# An antibody on the acidic helix of PqqD

## The surface the antibody covers

The antibody sits on one face of a small, mostly helical protein. The centre of that face is a helix rich in acidic side chains, flanked by a second helix with a greasy patch and by loops at either end. The target is PqqD from Deinococcus, a peptide chaperone in the biosynthesis of pyrroloquinoline quinone. The binder is an antibody Fv, and residues are numbered sequentially along each chain shown.

Target sequence, PqqD: MSLHLYRGARLRYDRTREQHVLLRAEEVTELNATAFEILSLCDGRSDAAVVAELLTRYPQADPAELAADVAEFLAEAQASQWIQRTEGTP

Starting antibody, heavy-chain and light-chain variable domains: VH: EVQLVESGPSLVKPSQTLSLTCSVTGDSITRGYWNWIRKFPGNKLEFMGYILGEEITYYKPSLKSRISITRDTSKNQYFLQLNSVTAEDTATYYCARGINPNFRRGRYMDYWGQGTSVTVSS VL: DIQMTQTTSSLSASLGDGITISCRASQDISNYLNWYQQKPDGTVKLLIYYTSNLHSGVPSRFSGSGSGTDYSLTISNLEQEDIATYFCQQSYTRRLTFGGGTKLEIK

Predicted structure:
Amino acid sequence: MSLHLYRGARLRYDRTREQHVLLRAEEVTELNATAFEILSLCDGRSDAAVVAELLTRYPQADPAELAADVAEFLAEAQASQWIQRTEGTP
Amino acid sequence: EVQLVESGPSLVKPSQTLSLTCSVTGDSITRGYWNWIRKFPGNKLEFMGYILGEEITYYKPSLKSRISITRDTSKNQYFLQLNSVTAEDTATYYCARGINPNFRRGRYMDYWGQGTSVTVSS
Amino acid sequence: DIQMTQTTSSLSASLGDGITISCRASQDISNYLNWYQQKPDGTVKLLIYYTSNLHSGVPSRFSGSGSGTDYSLTISNLEQEDIATYFCQQSYTRRLTFGGGTKLEIK
């Protein structure tokens, strides 16, 4: 499965808010640093590749706990239409 | 406003399965953390587990062999099953909505059900 | 698991007084500490999250403080409606744990 931002969604820095945002349709959603970091890794890579990259950045993290935290974030992001998954579907 | 209501039997015999329902109004259970917590006689609270997203679940390790949390999104309900109950499972059971403001840490429960009292006794 | 200890199980005070309820964690929890109120009728409400953030609708006479392993809930100008049991809860790990509760009685 390949992770992408939801169709038409974009990550931007909003200079007025001094905050990273997700722009989608008519919505502007403010992102904390963690959400921005994970969404930036949704560039066609797999869930496992996102976890692997984050483990490189955070070598003190427990791998199983980090993987679980990323899985929960991605599930919420998908339900919120921030990301979409593509794979060998039909 | 978000409301959660627990329902199910108030008395369960030892070795049977305890089954509880949480009915949610004012929010969709397709998003967020949906928790089960219980309070034992003597005021001890125990977090049991949650369900979120596409049925990602987490269970307290000591309960993992006997607990199941599931949902029915069409009814906006989620469920607790606890197998092989004993008198030690006598408690008031709560469902609660969880918020995760920081993706790794800081979860809190902002809306709770009223609780349902369950006694396990022959 | 991280043990949360509320050494005072019961506390008695007069209307209008201030009180402080203590909570200690068995390890540093980096301010990931929440407070809940359970009224005698069984109703549970979130009071404070992340040590000191007041949840929406909670009166300003409630406040939280602490760091590391030691945390406190302070209630000033006690009112009759504050009769309840107060629980701390850590959210440093996924395995959430609660303190044993402190029952507040007025007069």

Both the structures and the binding verdicts below were computed: the verdicts came from scoring the interfaces of predicted structures, and nothing was measured.

In the starting model, the heavy chain did most of the work. Its Tyr33 and Tyr50 each hydrogen-bonded to target Glu72 and lay against it, while its Leu52 rested on target Glu72 and Glu76. In CDR-H3, heavy-chain Phe103 reached target Thr34, Ile38, Asp69, Val70 and Phe73, and heavy-chain Arg104 formed a salt bridge with target Asp69. Light-chain Arg94 formed salt bridges with target Glu65, Asp69 and Glu72. Each variant below was compared with the reference, meaning the best design up to that point.

## The CDR-H3 tip and its neighbours

The first variant joined two heavy-chain edits, T57I in CDR-H2 and P101H in CDR-H3. T57I/P101H was predicted to make binding weaker, so the starting antibody stayed the reference. Thr57 had made no lasting contact with the target, and Pro101 had only brushed target Asn32. The variant's placement was too uncertain to read new contacts, so the contacts do not explain the result or divide it between the edits.

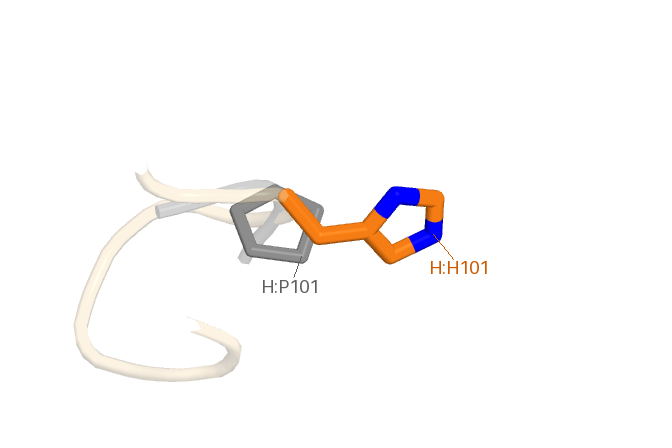
Heavy-chain P101H, with the old side chain gray and the new one orange; target residues are blue in these close-ups, but none lies near enough to be drawn here. Only one of the repeated predictions is pictured each time, with dashes for its possible hydrogen bonds; the text counts only contacts that most of the models share.

The next variant paired heavy-chain F103L with light-chain R95T in CDR-L3. For F103L/R95T against the reference, predicted binding gave the advantage to the variant, and both edits were carried forward. Leu103 still touched target Thr34, Ile38 and Asp69 but gave up Val70 and Phe73. Light-chain residue 95 touched nothing on the target before or after. The smaller leucine evidently still suited the greasy patch, but the contacts do not show why the pair gained, or which edit mattered.

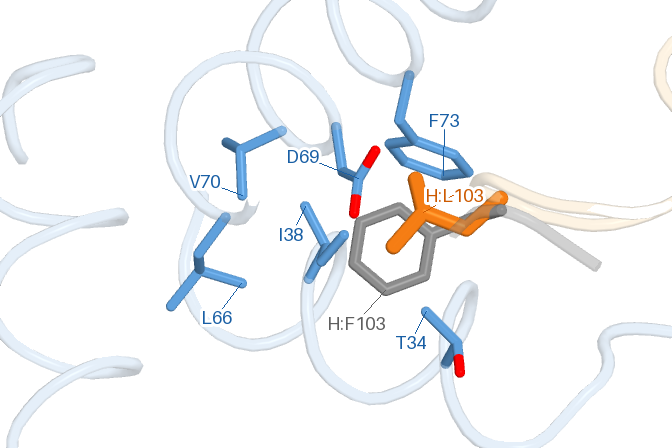
Heavy-chain F103L, drawn with target Thr34, Ile38, Leu66, Asp69, Val70 and Phe73.

Heavy-chain R104P then changed the neighbouring residue alone. Upon R104P, the complex with the target was predicted to form more readily, and Pro104 joined the reference. Arg104 had lain against target Asp69 and formed a salt bridge with it; Pro104 kept the contact but, being uncharged, lost the salt bridge. The modelled antibody also shifted, and the backbone of heavy-chain Leu103 gained a hydrogen bond to target Thr34. That new bond may have helped outweigh the lost charge pairing.

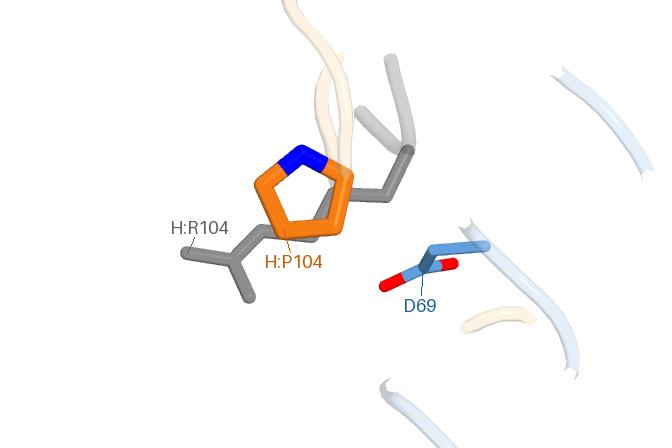
Heavy-chain R104P, drawn with target Asp69.

## CDR-H2 and CDR-H3 over the two helices

Heavy-chain L52Q came together with a second appearance of P101H. The predicted effect of L52Q/P101H on binding was strongly negative, and the reference was kept. Leu52 had rested on target Glu72 and Glu76, while Pro101 had grazed Asn32. No reliable placement emerged for the variant. Swapping a greasy side chain for a polar one may have cost contact at position 52, but the pair does not isolate that loss.

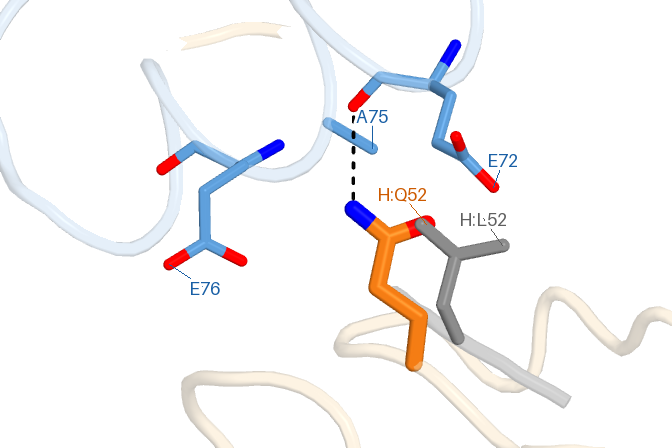
Heavy-chain L52Q, drawn with target Glu72, Ala75 and Glu76.

Another heavy-chain pair put a large aromatic at position 53 and returned arginine to position 104: G53Y/P104R. Next to the reference, this variant was predicted to bind the target far worse, and neither edit was kept. Gly53 had lightly touched target Ala75 and Glu76, and Pro104 had lain against Asp69. Tyrosine is much bulkier than glycine and may have crowded the helix, though the model was too unsure of the complex to show it.

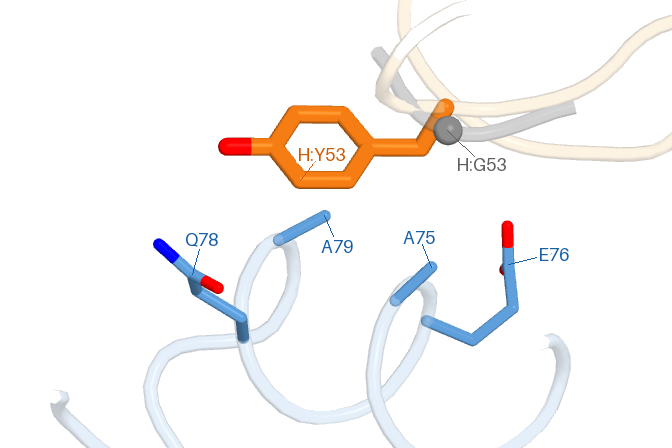
Heavy-chain G53Y, drawn with target Ala75, Glu76, Gln78 and Ala79.

Heavy-chain P101H was next made alone. It was predicted to make binding weaker, and Pro101 stayed. Proline's slight contact with target Asn32 disappeared, and His101 found no stable partner. In this setting, then, histidine's polar ring appeared to bring nothing that replaced even that small contact.

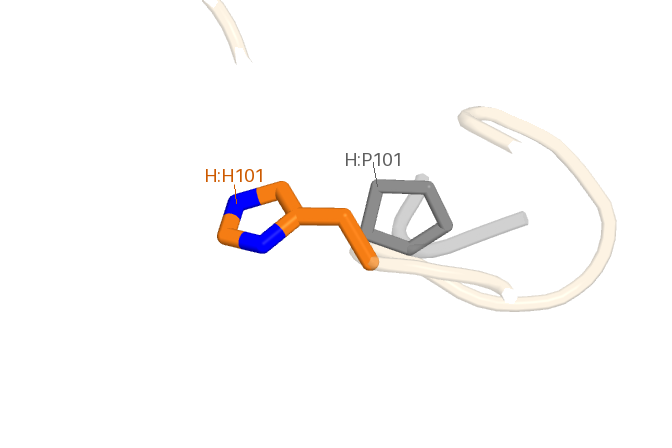
Heavy-chain P101H made alone, with no target residue near enough to be drawn.

Heavy-chain P104R returned with light-chain N31Y in CDR-L1. For P104R/N31Y against the reference, predicted binding gave the advantage to the reference, which was left unchanged. Arg104 rebuilt its salt bridge with target Asp69, while light-chain residue 31 touched nothing before or after. Elsewhere, heavy-chain Arg31 lost a hydrogen bond to target Ser80, and the backbone of Leu103 lost its bond to Thr34. Those losses may have outweighed the recovered charge pair, though the light-chain edit's share is unknown.

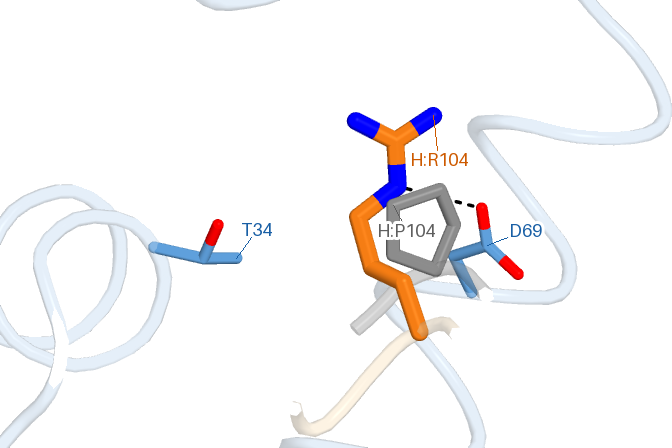
Heavy-chain P104R, drawn with target Thr34 and Asp69.

Heavy-chain P101H was also combined with light-chain L96Y in CDR-L3. Upon P101H/L96Y, the complex with the target was predicted to form more readily, and both edits entered the reference. The backbone of His101 now shared a hydrogen bond with the backbone of target Thr34, and heavy-chain Asn100 gained one to Asp69. Light-chain residue 96 touched no target residue before or after. The new polar contacts may account for the gain. Since P101H alone had been predicted to weaken binding, its value seems to depend on its surroundings; L96Y was never tested by itself.

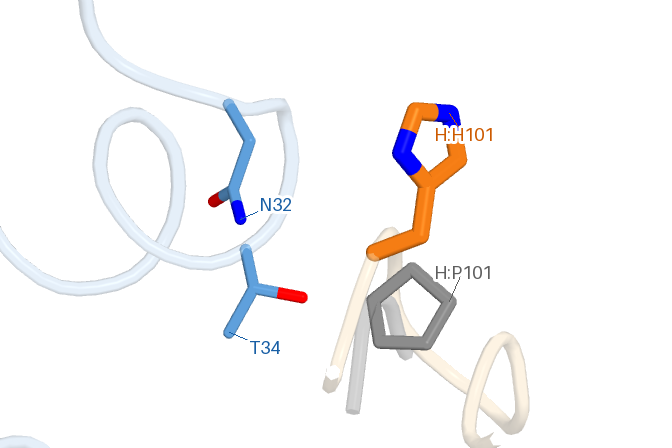
Heavy-chain P101H in the pair with L96Y, with the old binder laid onto the new pose and target Asn32 and Thr34 drawn.

## The acidic ridge from Glu65 to Glu76

Two neighbouring CDR-H2 contacts were changed together in heavy-chain Y50R/L52M. The predicted effect on binding was strongly negative, and the reference stood. Tyr50 had hydrogen-bonded to target Glu72 and lain against it, beside Leu52 on Glu72 and Glu76. Arginine's positive charge would seem to suit this acidic ground, yet no dependable pose resulted. It may not have replaced tyrosine's combination of aromatic surface and polar group, but the methionine edit clouds the verdict.

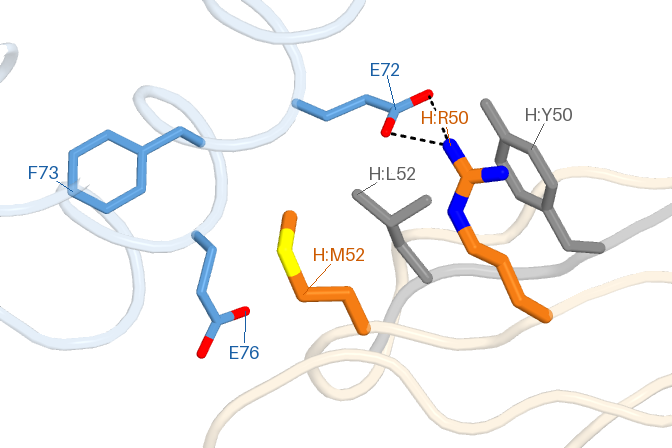
Heavy-chain L52M and Y50R, drawn with target Glu72, Phe73 and Glu76.

Heavy-chain N100G was paired with light-chain R94Y. Next to the reference, the N100G/R94Y variant was predicted to bind the target far worse, and it was set aside. Asn100 had made backbone hydrogen bonds to target Asn32 and Thr34 and side-chain ones to Thr34 and Asp69. Light-chain Arg94 had held Glu65 through a salt bridge and a backbone hydrogen bond, while also touching Ala68. Glycine has no side chain to bond with, and tyrosine lacks arginine's charge; either loss could have contributed. The new arrangement was not predicted with confidence.

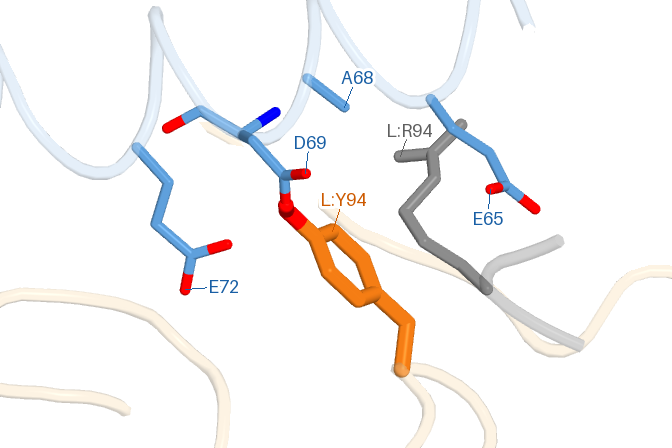
Light-chain R94Y, drawn with target Glu65, Ala68, Asp69 and Glu72.

Light-chain Arg94 was altered again, alongside heavy-chain Leu52, in L52I/R94I. The pair was predicted to make binding far weaker, so both original residues remained. Isoleucine is greasy and close to leucine in size, whereas R94I removed the charge that had paired with target Glu65. That charge loss is a plausible contributor, but without a trustworthy pose neither edit can be singled out.

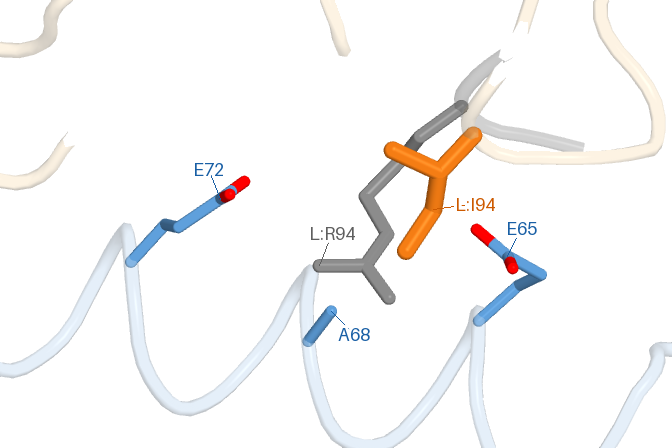
Light-chain R94I, with the variant laid onto the earlier design's pose and target Glu65, Ala68 and Glu72 drawn.

Heavy-chain Y33V/I56A trimmed two side chains near target Glu72. Against the reference, the predicted advantage lay heavily with the reference, which was retained. Tyr33 had both hydrogen-bonded to Glu72 and lain against it; Ile56 had made only slight contact with Glu72 and Ala75. Valine is smaller and cannot make tyrosine's side-chain hydrogen bond, which may have hurt, although the variant's own contacts could not be read reliably.

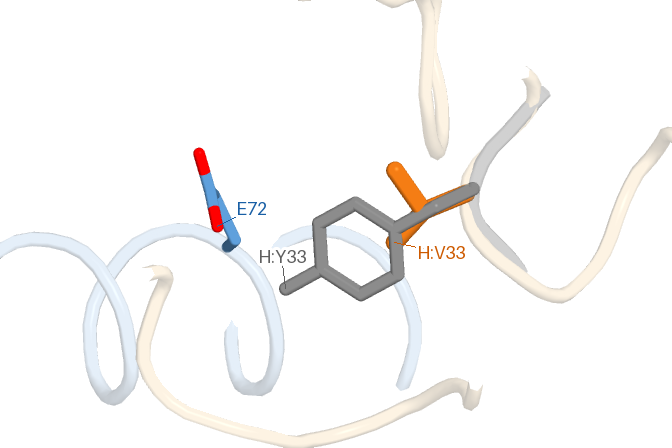
Heavy-chain Y33V, with the variant laid onto the earlier design's pose and target Glu72 drawn.

Charges were reversed on both chains in heavy-chain E54R and light-chain R94E. Upon E54R/R94E, the complex with the target was predicted to form far less readily, and neither edit was adopted. Heavy-chain Glu54 had lain against target Ala79, while light-chain Arg94 had paired with Glu65. A glutamate at light-chain position 94 would place negative charge near negative charge, a likely source of repulsion. The effect of E54R could not be separated, and the pose was uncertain.

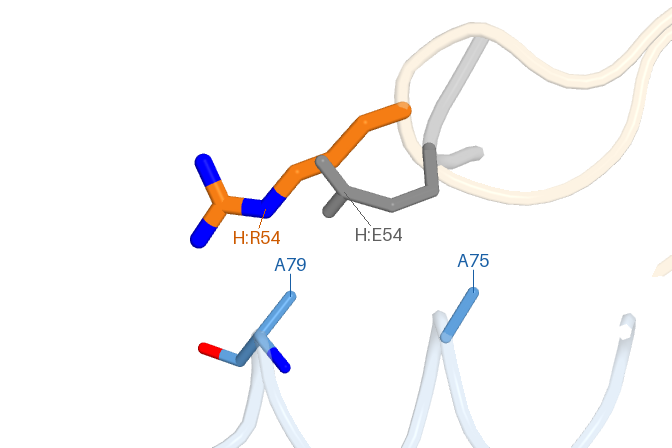
Heavy-chain E54R, with the variant laid onto the earlier design's pose and target Ala75 and Ala79 drawn.

## CDR-H1 at the helix end, and CDR-H3 once more

Heavy-chain R31Y was made alone at the end of the acidic helix. Its predicted effect on binding was negative, and Arg31 was kept. Arg31 had hydrogen-bonded to target Ser80 and lain against Trp82; Tyr31 leaned on Glu76 instead. Light-chain Ser30 gained a contact with target Gln60. The aromatic ring found a surface, but this may not have made up for the lost polar bond and tryptophan contact.

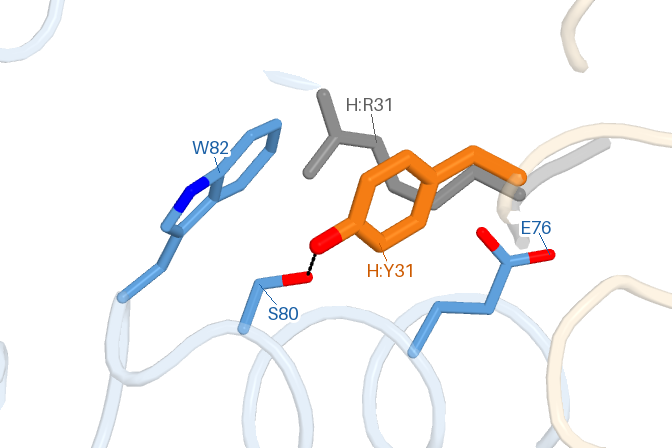
Heavy-chain R31Y, drawn with target Glu76, Ser80 and Trp82.

Heavy-chain Y33A tested position 33 without a companion edit. Next to the reference, the Y33A variant was predicted to bind the target far worse, and Tyr33 stayed. The hydrogen bond and close contact with target Glu72 vanished, leaving Ala33 only a faint touch on Glu76. The antibody shifted, and heavy-chain Gly32 lost its backbone hydrogen bond to Glu76. New contacts from heavy-chain Ile56, Asn102 and Pro104 did not rescue the prediction. Alanine is probably too small, and lacks the polar group, to do tyrosine's job.

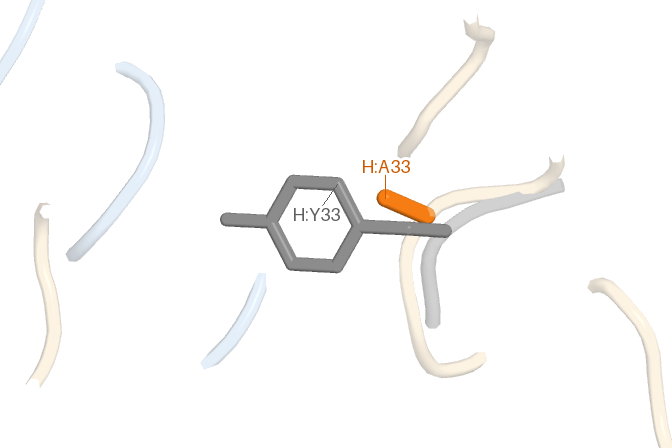
Heavy-chain Y33A, with the old binder laid onto the new pose and no target residue near enough to be drawn.

Heavy-chain H101P/P104R restored earlier residues at two CDR-H3 positions. The pair was predicted to make binding far weaker, and the reference held. Pro101 lacked the backbone hydrogen bond His101 had shared with target Thr34. Arg104 exchanged Pro104's contact with Tyr58 for a salt bridge to Asp69, and light-chain Arg94 gained salt bridges to Asp69 and Glu72. The antibody shifted, however, and heavy-chain Arg31 and Glu54 lost their contacts with Trp82 and Ala79. Extra charge pairing apparently did not compensate for the disrupted fit.

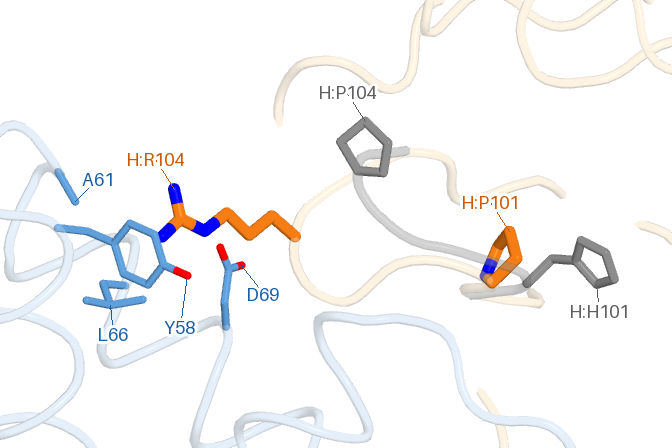
Heavy-chain P104R and H101P, with the old binder laid onto the new pose and target Tyr58, Ala61, Leu66 and Asp69 drawn.

The best design overall was therefore the one carrying heavy-chain P101H/F103L/R104P and light-chain R95T/L96Y. It was predicted to bind far better than the starting antibody, with moderate confidence in its modelled interface.

Final antibody, heavy-chain and light-chain variable domains: VH: EVQLVESGPSLVKPSQTLSLTCSVTGDSITRGYWNWIRKFPGNKLEFMGYILGEEITYYKPSLKSRISITRDTSKNQYFLQLNSVTAEDTATYYCARGINHNLPRGRYMDYWGQGTSVTVSS VL: DIQMTQTTSSLSASLGDGITISCRASQDISNYLNWYQQKPDGTVKLLIYYTSNLHSGVPSRFSGSGSGTDYSLTISNLEQEDIATYFCQQSYTRTYTFGGGTKLEIK

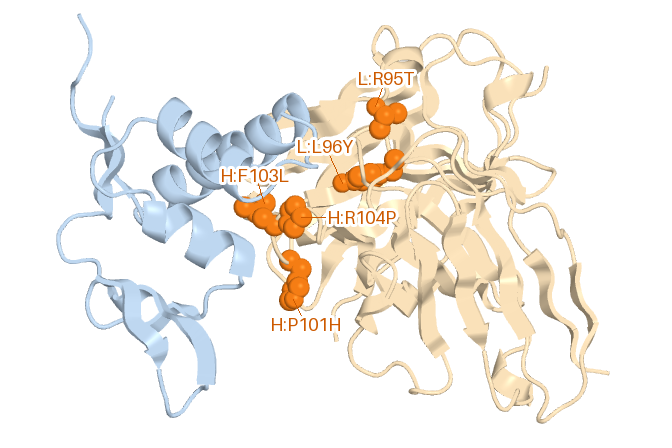
The whole final complex, with the target pale blue, the binder pale orange and the side chains that differ from the start shown as orange spheres.

## What this target wants from a binder

The predictions favored a tyrosine at heavy-chain position 33, able to lie against target Glu72 and hydrogen-bond to it. This was the clearest requirement, because alanine alone caused a large predicted loss. Arginine at heavy-chain position 31 also had support from a single edit, through target Ser80 and Trp82. Heavy-chain Tyr50 and Leu52 appeared to suit the same acidic ridge, but they were changed only in pairs.

For CDR-H3, the predictions favored uncharged proline at position 104. Its introduction alone helped, and every variant that returned arginine there fared worse, though always with another edit. Leucine at 103 fitted the patch around target Thr34 and Ile38, with its share of the gain unresolved. Asn100 offered useful polar contacts, again judged only in a pair. Histidine at 101 was favored only alongside light-chain Tyr96, not by itself in the earlier setting.

On the light chain, a positive side chain at position 94 matched target Glu65. Tyrosine, isoleucine and glutamate there all accompanied large predicted losses, each with a second edit. The predictions advise against shrinking Tyr33, placing acid at light-chain position 94, or assuming that every acidic target residue calls for another arginine: at heavy-chain position 104, a salt bridge was less valuable than the fit of the whole loop.